Target, the CutA1 divalent ion tolerance protein from Methanohalophilus: MEFIIVYITTSDTVEARNIASELVSQGLVACVNMYPIRSVFMWEGEVNEDDEVVLFAKTTKNNFEPIRKLVRSIHSYELPAIVSWNIEGDSEFLEWISTSVSH

Starting binder, a nanobody: QVQLVESGGGLVQPGGSLRLSCVASGFTYDFRYSNWFRQAPGKEREFVAGVLKKTDTLYYADSVKGRFTVSRDDAKNTVYLQMNSLKPEDTGVYYCKRVVAKSGRKLWGQGTQVTVSS

Computed backbone of the complex, before any changes:
């Protein structure tokens, strides 16, 4: 079983809380950390800066595609960042993730 | 360049109603998330209400729930805030914020004054 963190950027705390709550309530993730961030990006030929809220969701790899579909369906952005990476960790914590996403 | 223009503010007695509008002028982006914020003198700007276009999900601050209604007219690229049963504590400058779907960039209007006083 592979464990992952899913990284999702959102426009603000209201959107972040809504997406995080939906992911947890559907049993797709064990928990979500929300962090305010400052983003720098190119838009219409200029460097732009804006505030965002990023989600770090702890889950298993088999849940990535259902998470991606759900997030795309409720996200304010046309193309939000939805990326993941494999994690290793304390075995009891990883087991807690696994039992939390028992779908 | 796109500008957000709020209108509909003014002076109203307690218990009265106002309807605010926020229209995007110039080149029109796809706005999938639109919000109203307000700021009283000496206070921080606070969230009031918002609408997510894709799911038609409505968000309200607890202080306005049941009294205010956010809505949108996509043909006019406009978002509205219907404010009923207004109270003196609703006094402030009301700002429209809209999120450009393609980039996530937030655009803010200049604000419209709402004053609730007898």
């Amino acid at each position: 079983m592979e464990f992952i963190i899913v990284y999702i950027t959102t426009s603000d705390t209201v959107e972040a809380r809504n997406i995080a709550s939906e992911l947890v309530s559907q049993g797709l993730v064990a928990c979500v950390n929300m962090y305010p961030i400052r983003s720098v990006f190119m838009w219409e030929g200029e460097v732009n800066e804006d505030d965002e809220v990023v989600l770090f969701a702890k889950t298993t790899k088999n849940n990535f595609e259902p998470i991606r579909k759900l997030v795309r369906s409720i996200h304010s952005y046309e193309l939000p960042a939805i990326v993941s990476w494999n994690i290793e960790g304390d075995s009891e914590f990883l087991e807690w993730i696994s039992t939390s996403v028992s779908h | 360049q796109v500008q957000l223009v709020e209108s509909g503010g003014g002076l109203v007695q307690p218990g009265g109603s106002l309807r605010l509008s926020c229209v995007a002028s110039g080149f029109t982006y796809d706005f999938r998330y639109s919000n109203w914020f307000r700021q009283a003198p000496g206070k921080e700007r606070e969230f009031v209400a918002g609408v997510l276009k894709k799911t038609d999900t409505l968000y309200y601050a607890d202080s306005v729930k049941g009294r205010f209604t956010v809505s949108r007219d996509d043909a006019k690229n406009t978002v509205y805030l219907q404010m009923n049963s207004l109270k003196p504590e609703d006094t402030g400058v009301y700002y429209c914020k809209r999120v450009v779907a393609k980039s996530g960039r937030k655009l803010w209007g200049q604000g419209t004054q709402v004053t609730v006083s007898s």

Everything said here about structure and binding comes from a structure prediction model; no assay has measured any of it. Residues are numbered sequentially along each chain as shown.

### V100P

The first variant replaces V100, in the binder's CDR3 loop, with proline. Compared with the parent, meaning the best-ranked design so far, it is predicted to weaken binding. In the parent, V100 lies against the target's W43, a large aromatic residue on a strand. With P100, the model no longer places this position confidently, so no new contact can be read. Proline's ring restricts the backbone, which may disturb the loop. The parent is unchanged.

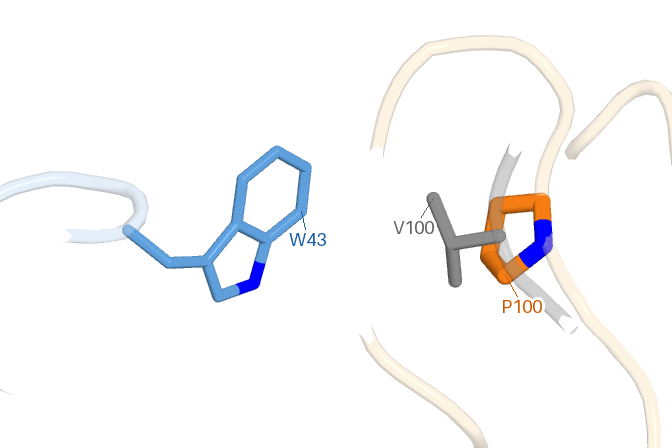
V100P beside the target's W43, with the old side chain in gray, the new one in orange and the target residue in blue. Throughout, dashed lines are the polar contacts of just the one model drawn; some don't hold up in repeat predictions, and the text doesn't count them.

### Y33I

Next, Y33 in CDR1 becomes isoleucine. This variant ranks far lower than the parent in the prediction. Y33 hydrogen-bonds to the target's D12 and also touches E15 and S76; I33 has no dependable placement in the model. A likely reason is that isoleucine is purely aliphatic, with neither the aromatic ring nor the hydroxyl that tyrosine brings to this polar, acidic patch. Y33 stays.

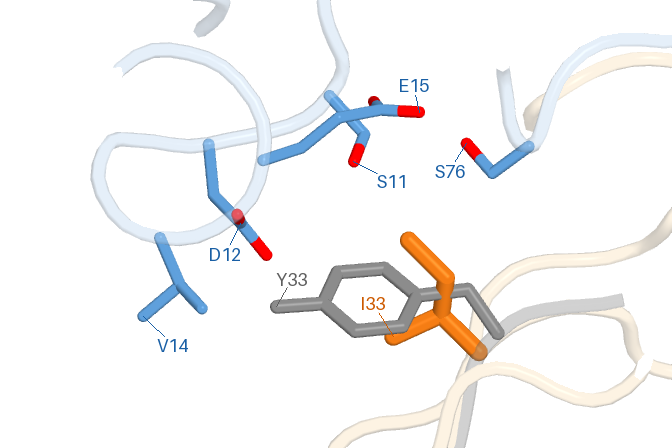
Y33I in CDR1, with the target's S11, D12, V14, E15 and S76.

### V99A + K102S + S103R

Three CDR3 replacements arrive together: V99A, K102S and S103R. The combination is predicted to impair binding severely. Before the change, V99 nestles against the target's S11 and Y77, K102 only grazes E78, and S103 both touches W43 and hydrogen-bonds to it. Afterwards the model is unsure where any of the three belongs. Alanine is smaller than valine and arginine much larger than serine, so either could upset the fit, but nothing here separates them. The parent carries on without these edits.

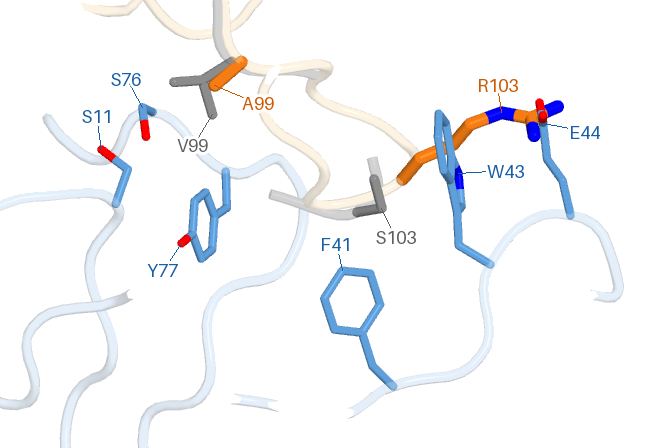
V99A and S103R, laid onto the earlier design's pose, with the target's S11, F41, W43, E44, S76 and Y77.

### Y59F

Here Y59, in CDR2, becomes phenylalanine, a replacement that removes only a hydroxyl. The variant is predicted to improve binding. Y59 contacts V14 and N18 on a target helix and hydrogen-bonds to N18. F59 keeps both contacts and gives up the hydrogen bond. The inference is that the aromatic ring matters more here than the hydroxyl, whose polar group may cost more to bury than its bond returns. Y59F is carried forward, and the design containing it becomes the parent.

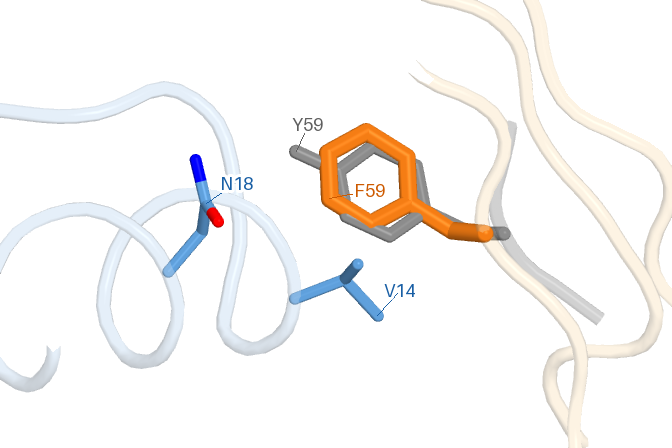
Y59F in CDR2, beside the target's V14 and N18.

### R32K

R32, in CDR1, is exchanged for lysine, another positively charged residue. Predicted binding drops sharply against the new parent. R32 rests against the target's acidic E78, whereas K32 has no reliable position in the model. Since the charge is the same, charge alone does not seem to be enough; arginine's broader, flatter end group may be what suits this spot. R32 is retained.

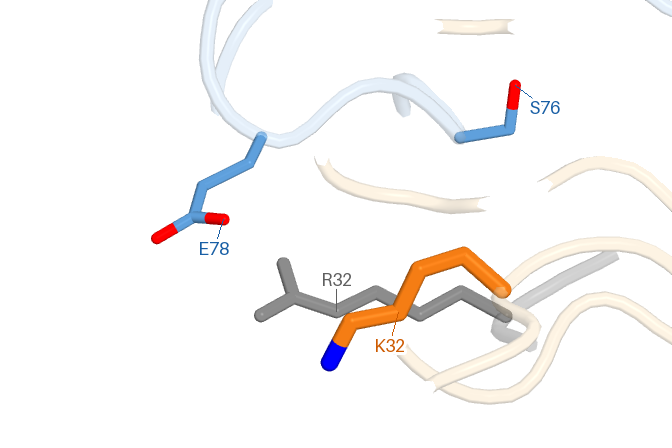
R32K in CDR1, with the target's S76 and E78.

### F59K

This variant returns to position 59 and puts lysine where the parent has phenylalanine. It is predicted to diminish binding by a large margin. F59 lies against V14 and N18, while the model cannot settle K59. Lysine swaps an aromatic ring for a flexible, charged chain, a poor match for the hydrophobic V14. F59 remains.

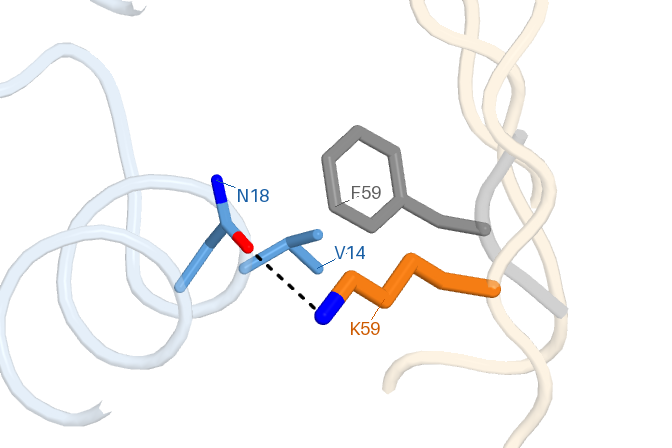
F59K in CDR2, beside the target's V14 and N18.

### F59V

Valine now takes the place of F59. Again the variant ranks far below the parent in the prediction. Valine is hydrophobic, as phenylalanine is, yet the contacts with the target's V14 and N18 can no longer be read with confidence. Hydrophobicity by itself therefore looks insufficient; valine is smaller and lacks the ring, and probably fills the space less well. The parent keeps F59.

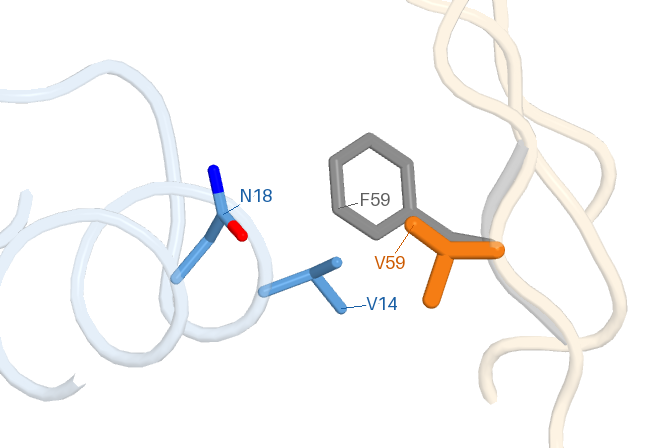
F59V, laid onto the earlier design's pose, beside the target's V14 and N18.

### K102E

At position 102 in CDR3, lysine gives way to glutamate, reversing the charge. The replacement is predicted to strengthen binding. The contacts do not explain why: K102 merely grazes the target's E78, and E102 does little more, lightly touching W43 and E78. Simple charge reasoning would even favor lysine near an acidic residue. The result is best taken as a prediction without a clear cause. K102E joins Y59F in the parent.

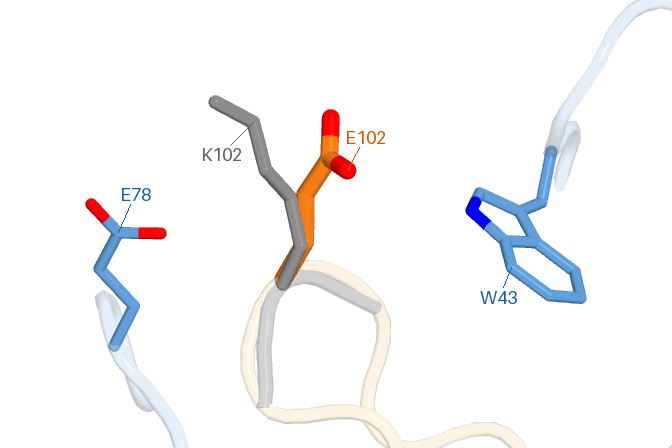
K102E in CDR3, near the target's W43 and E78.

### Y33Q + L52W + R105I

This variant changes three loops at once: Y33Q in CDR1, L52W in CDR2 and R105I in CDR3. Binding is predicted to be far weaker than the parent's. In the parent, Y33 touches S11, D12, E15 and S76 and hydrogen-bonds to D12; L52 meets I74 and S76; R105 lies along F41 and W43. None of the replacements is placed confidently. Losing tyrosine's ring is a plausible contributor, given the earlier Y33I result, but the shares of the three edits cannot be told apart. None is kept.

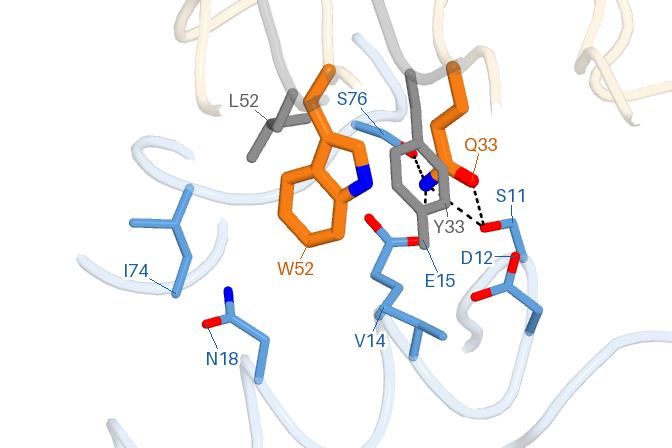
Y33Q and L52W, with the target's S11, D12, V14, E15, N18, I74 and S76.

### R105V

R105, near the end of CDR3, becomes valine on its own. The variant is predicted to bind about as well as the parent. Both side chains lie against the target's F41 and W43, two aromatic residues on strands. Arginine's charge thus seems dispensable here, provided something can still cover those rings. With no gain, the parent keeps R105.

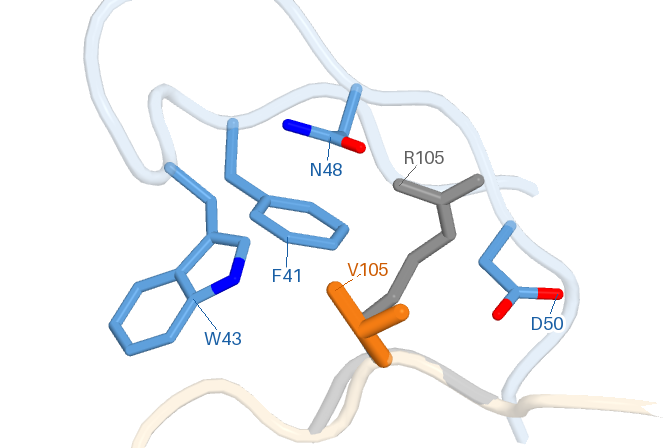
R105V in CDR3, with the target's F41, W43, N48 and D50.

### T55S

T55, in CDR2, is trimmed to serine, which has one methyl group fewer. Predicted binding is essentially unchanged. T55 contacts the target's I74, and S55 only brushes it; the neighboring K54 also loses its contact with S73. That these losses make no real difference suggests that neither contact contributes much. T55 stays in the parent.

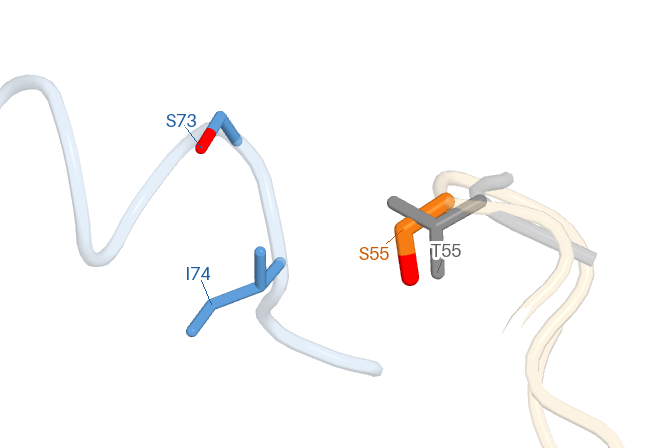
T55S in CDR2, near the target's S73 and I74.

### V99L + V100T + R105K

Another CDR3 trio follows: V99L, V100T and R105K. Together they are predicted to weaken binding greatly. L99 keeps Y77 but trades S11 for S76, T100 has no steady contact where V100 met W43, and K105 holds W43 but loses F41. Elsewhere, the binder's Y29 loses its contacts with W43 and E44, including a hydrogen bond to E44, while the K54 side chain gains a hydrogen bond to the backbone of H75. Threonine's polarity may suit W43 poorly, but the edits are not separable. The parent is unaltered.

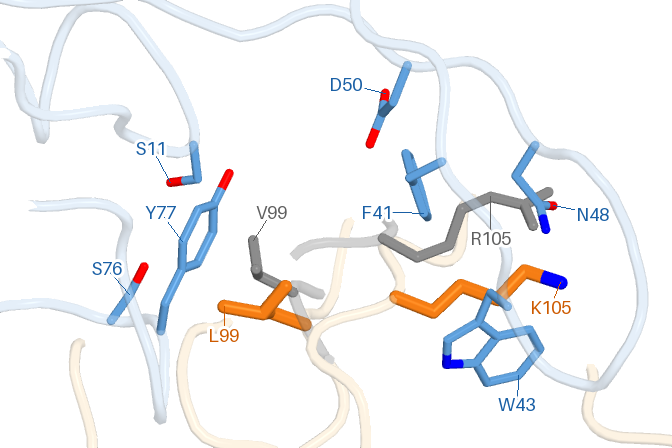
V99L and R105K, with the target's S11, F41, W43, N48, D50, S76 and Y77.

### L52Y

L52, in CDR2, is replaced by tyrosine. The variant is predicted to impair binding heavily. L52 sits against the target's I74 and S76, and Y52 cannot be placed with confidence. Tyrosine is bulkier and more polar than leucine, so it may simply not fit in the same space. L52 stays.

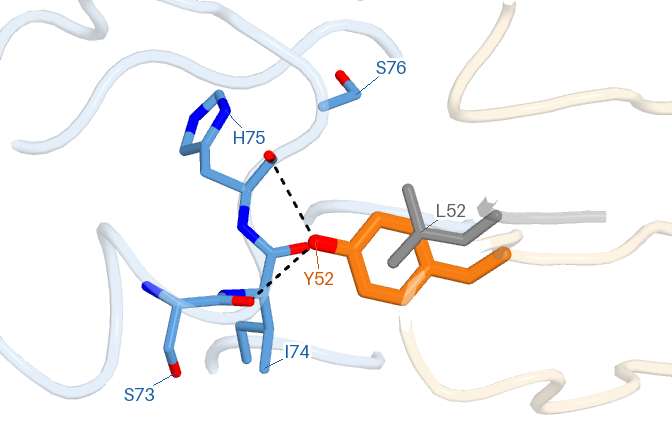
L52Y in CDR2, with the target's S73, I74, H75 and S76.

### K97P

At the start of CDR3, K97 turns into proline. The model ranks this variant far lower than the parent. K97 forms a salt bridge with the target's D12; the position of P97 is uncertain, and an uncharged proline cannot make that salt bridge in any case. Losing the opposite charge facing D12 is the simplest explanation. K97 is kept.

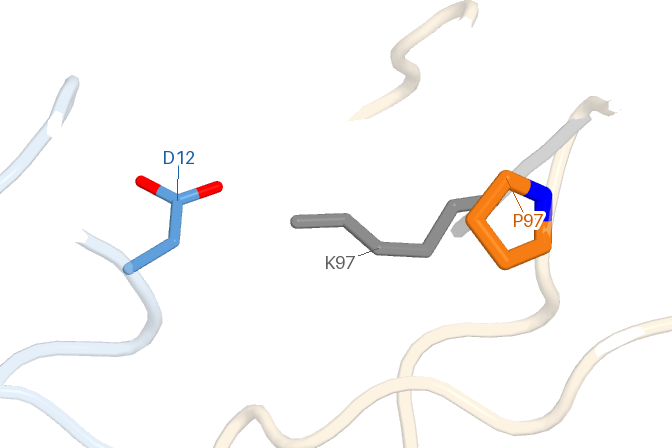
K97P, laid onto the earlier design's pose, beside the target's D12.

### R105G

Glycine now replaces R105. Unlike valine at the same position, it is predicted to reduce binding strongly. R105 covers F41 and W43, but G105 only skims F41. The binder's K106 also loses its backbone hydrogen bond to D50, although N35 gains a hydrogen bond to D12 and the K54 side chain gains one to the backbone of H75. Glycine has no side chain to cover the aromatic residues, which probably matters more than the lost charge. R105 remains.

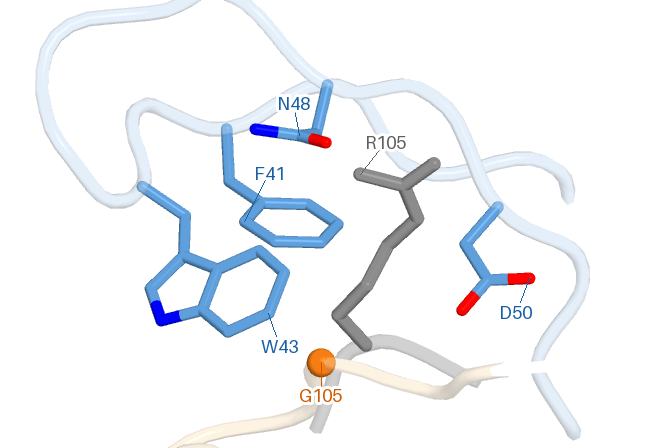
R105G in CDR3, with the target's F41, W43, N48 and D50.

### Y29S + G104R + R105V

This variant joins Y29S in CDR1 to G104R and R105V in CDR3. Its predicted binding is far poorer than the parent's. Y29 had touched W43 and E44, with a hydrogen bond to E44; S29 has no steady contact. R104 reaches F41 and Y77, and V105 holds F41 and W43 as before. However, V99 loses S11, V100 loses W43, and A101 loses its backbone hydrogen bond to E78. Because R105V alone made little difference, suspicion falls on the small S29, the bulky R104 or both. No edit is carried forward.

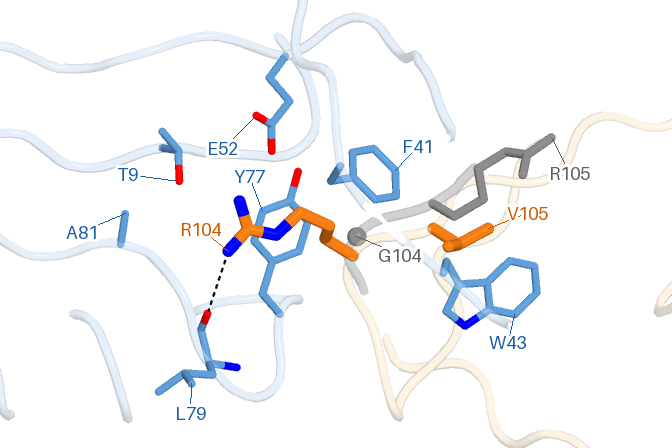
G104R and R105V, with the target's T9, F41, W43, E52, Y77, L79 and A81.

### Y33H

Histidine is the next replacement for Y33. It is predicted to weaken binding by a wide margin. Y33 contacts S11, D12, E15 and S76 and hydrogen-bonds to D12, whereas H33 has no trustworthy placement. Histidine also has an aromatic ring and can form hydrogen bonds, so those features alone appear inadequate; tyrosine's greater size may be needed too. Y33 is retained.

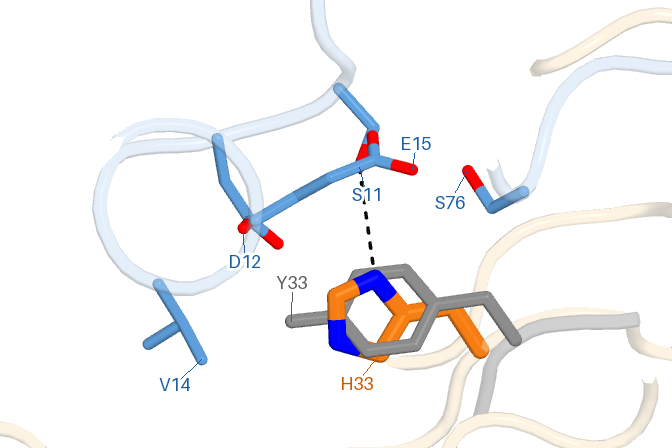
Y33H in CDR1, with the target's S11, D12, V14, E15 and S76.

### K54M + T55G + V100I

Two CDR2 replacements, K54M and T55G, are paired with V100I in CDR3. The set is predicted to boost binding over the parent. M54 touches I74 as well as S73, G55 just brushes S73, and I100 meets W43 more lightly than V100 did. E102 now lies against W43, while L52 loses I74 and R105 loses F41 and W43. Uncharged, hydrophobic methionine is a reasonable partner for I74, but no variant isolates its effect. All three edits are carried forward.

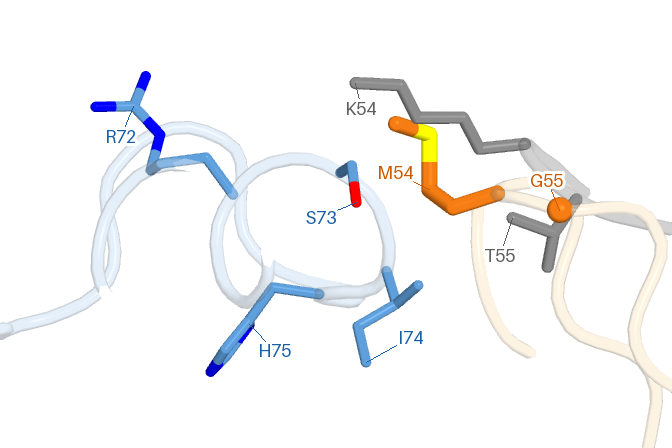
K54M and T55G in CDR2, with the target's R72, S73, I74 and H75.

### The overall best design

This last variant is the overall best. It differs from the start by Y59F + K102E + K54M + T55G + V100I and is predicted to bind far more strongly, with a confidently modelled interface.

Final binder: QVQLVESGGGLVQPGGSLRLSCVASGFTYDFRYSNWFRQAPGKEREFVAGVLKMGDTLFYADSVKGRFTVSRDDAKNTVYLQMNSLKPEDTGVYYCKRVIAESGRKLWGQGTQVTVSS

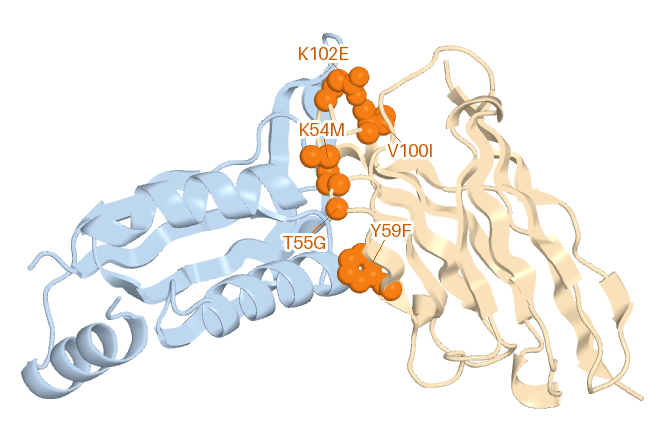
The whole final complex, with the target in pale blue, the binder in pale orange and the side chains that differ from the start as orange spheres.

### What this target wants from a binder

The predictions favor a binder that meets the target's D12 with two residues: a tyrosine at 33 and a positive charge at 97. Isoleucine and histidine at 33 both rank far lower, as does proline at 97. Arginine is favored at 32, beside E78, where even lysine falls well short.

Against V14 and N18, position 59 calls for an aromatic side chain. Phenylalanine ranks above tyrosine, while lysine and valine fare badly. Leucine is preferred at 52: tyrosine is predicted to be much worse, and tryptophan appears only in a poor combination.

Around F41 and W43, position 105 tolerates arginine or valine but not glycine, so some side chain bulk seems to be needed. At 100, proline is unfavorable; valine serves well, and isoleucine appears in the best design, though never tested alone. Y29 and V99 look worth keeping, but the evidence against changing them comes only from combinations.

Glutamate at 102 is favored for reasons the contacts leave open. Position 55 is forgiving toward serine, and the benefit of M54 and G55 is known only jointly with I100. Overall, the predictions advise against proline at 97 or 100, and against assuming that a similar charge or similar hydrophobicity makes a safe substitute.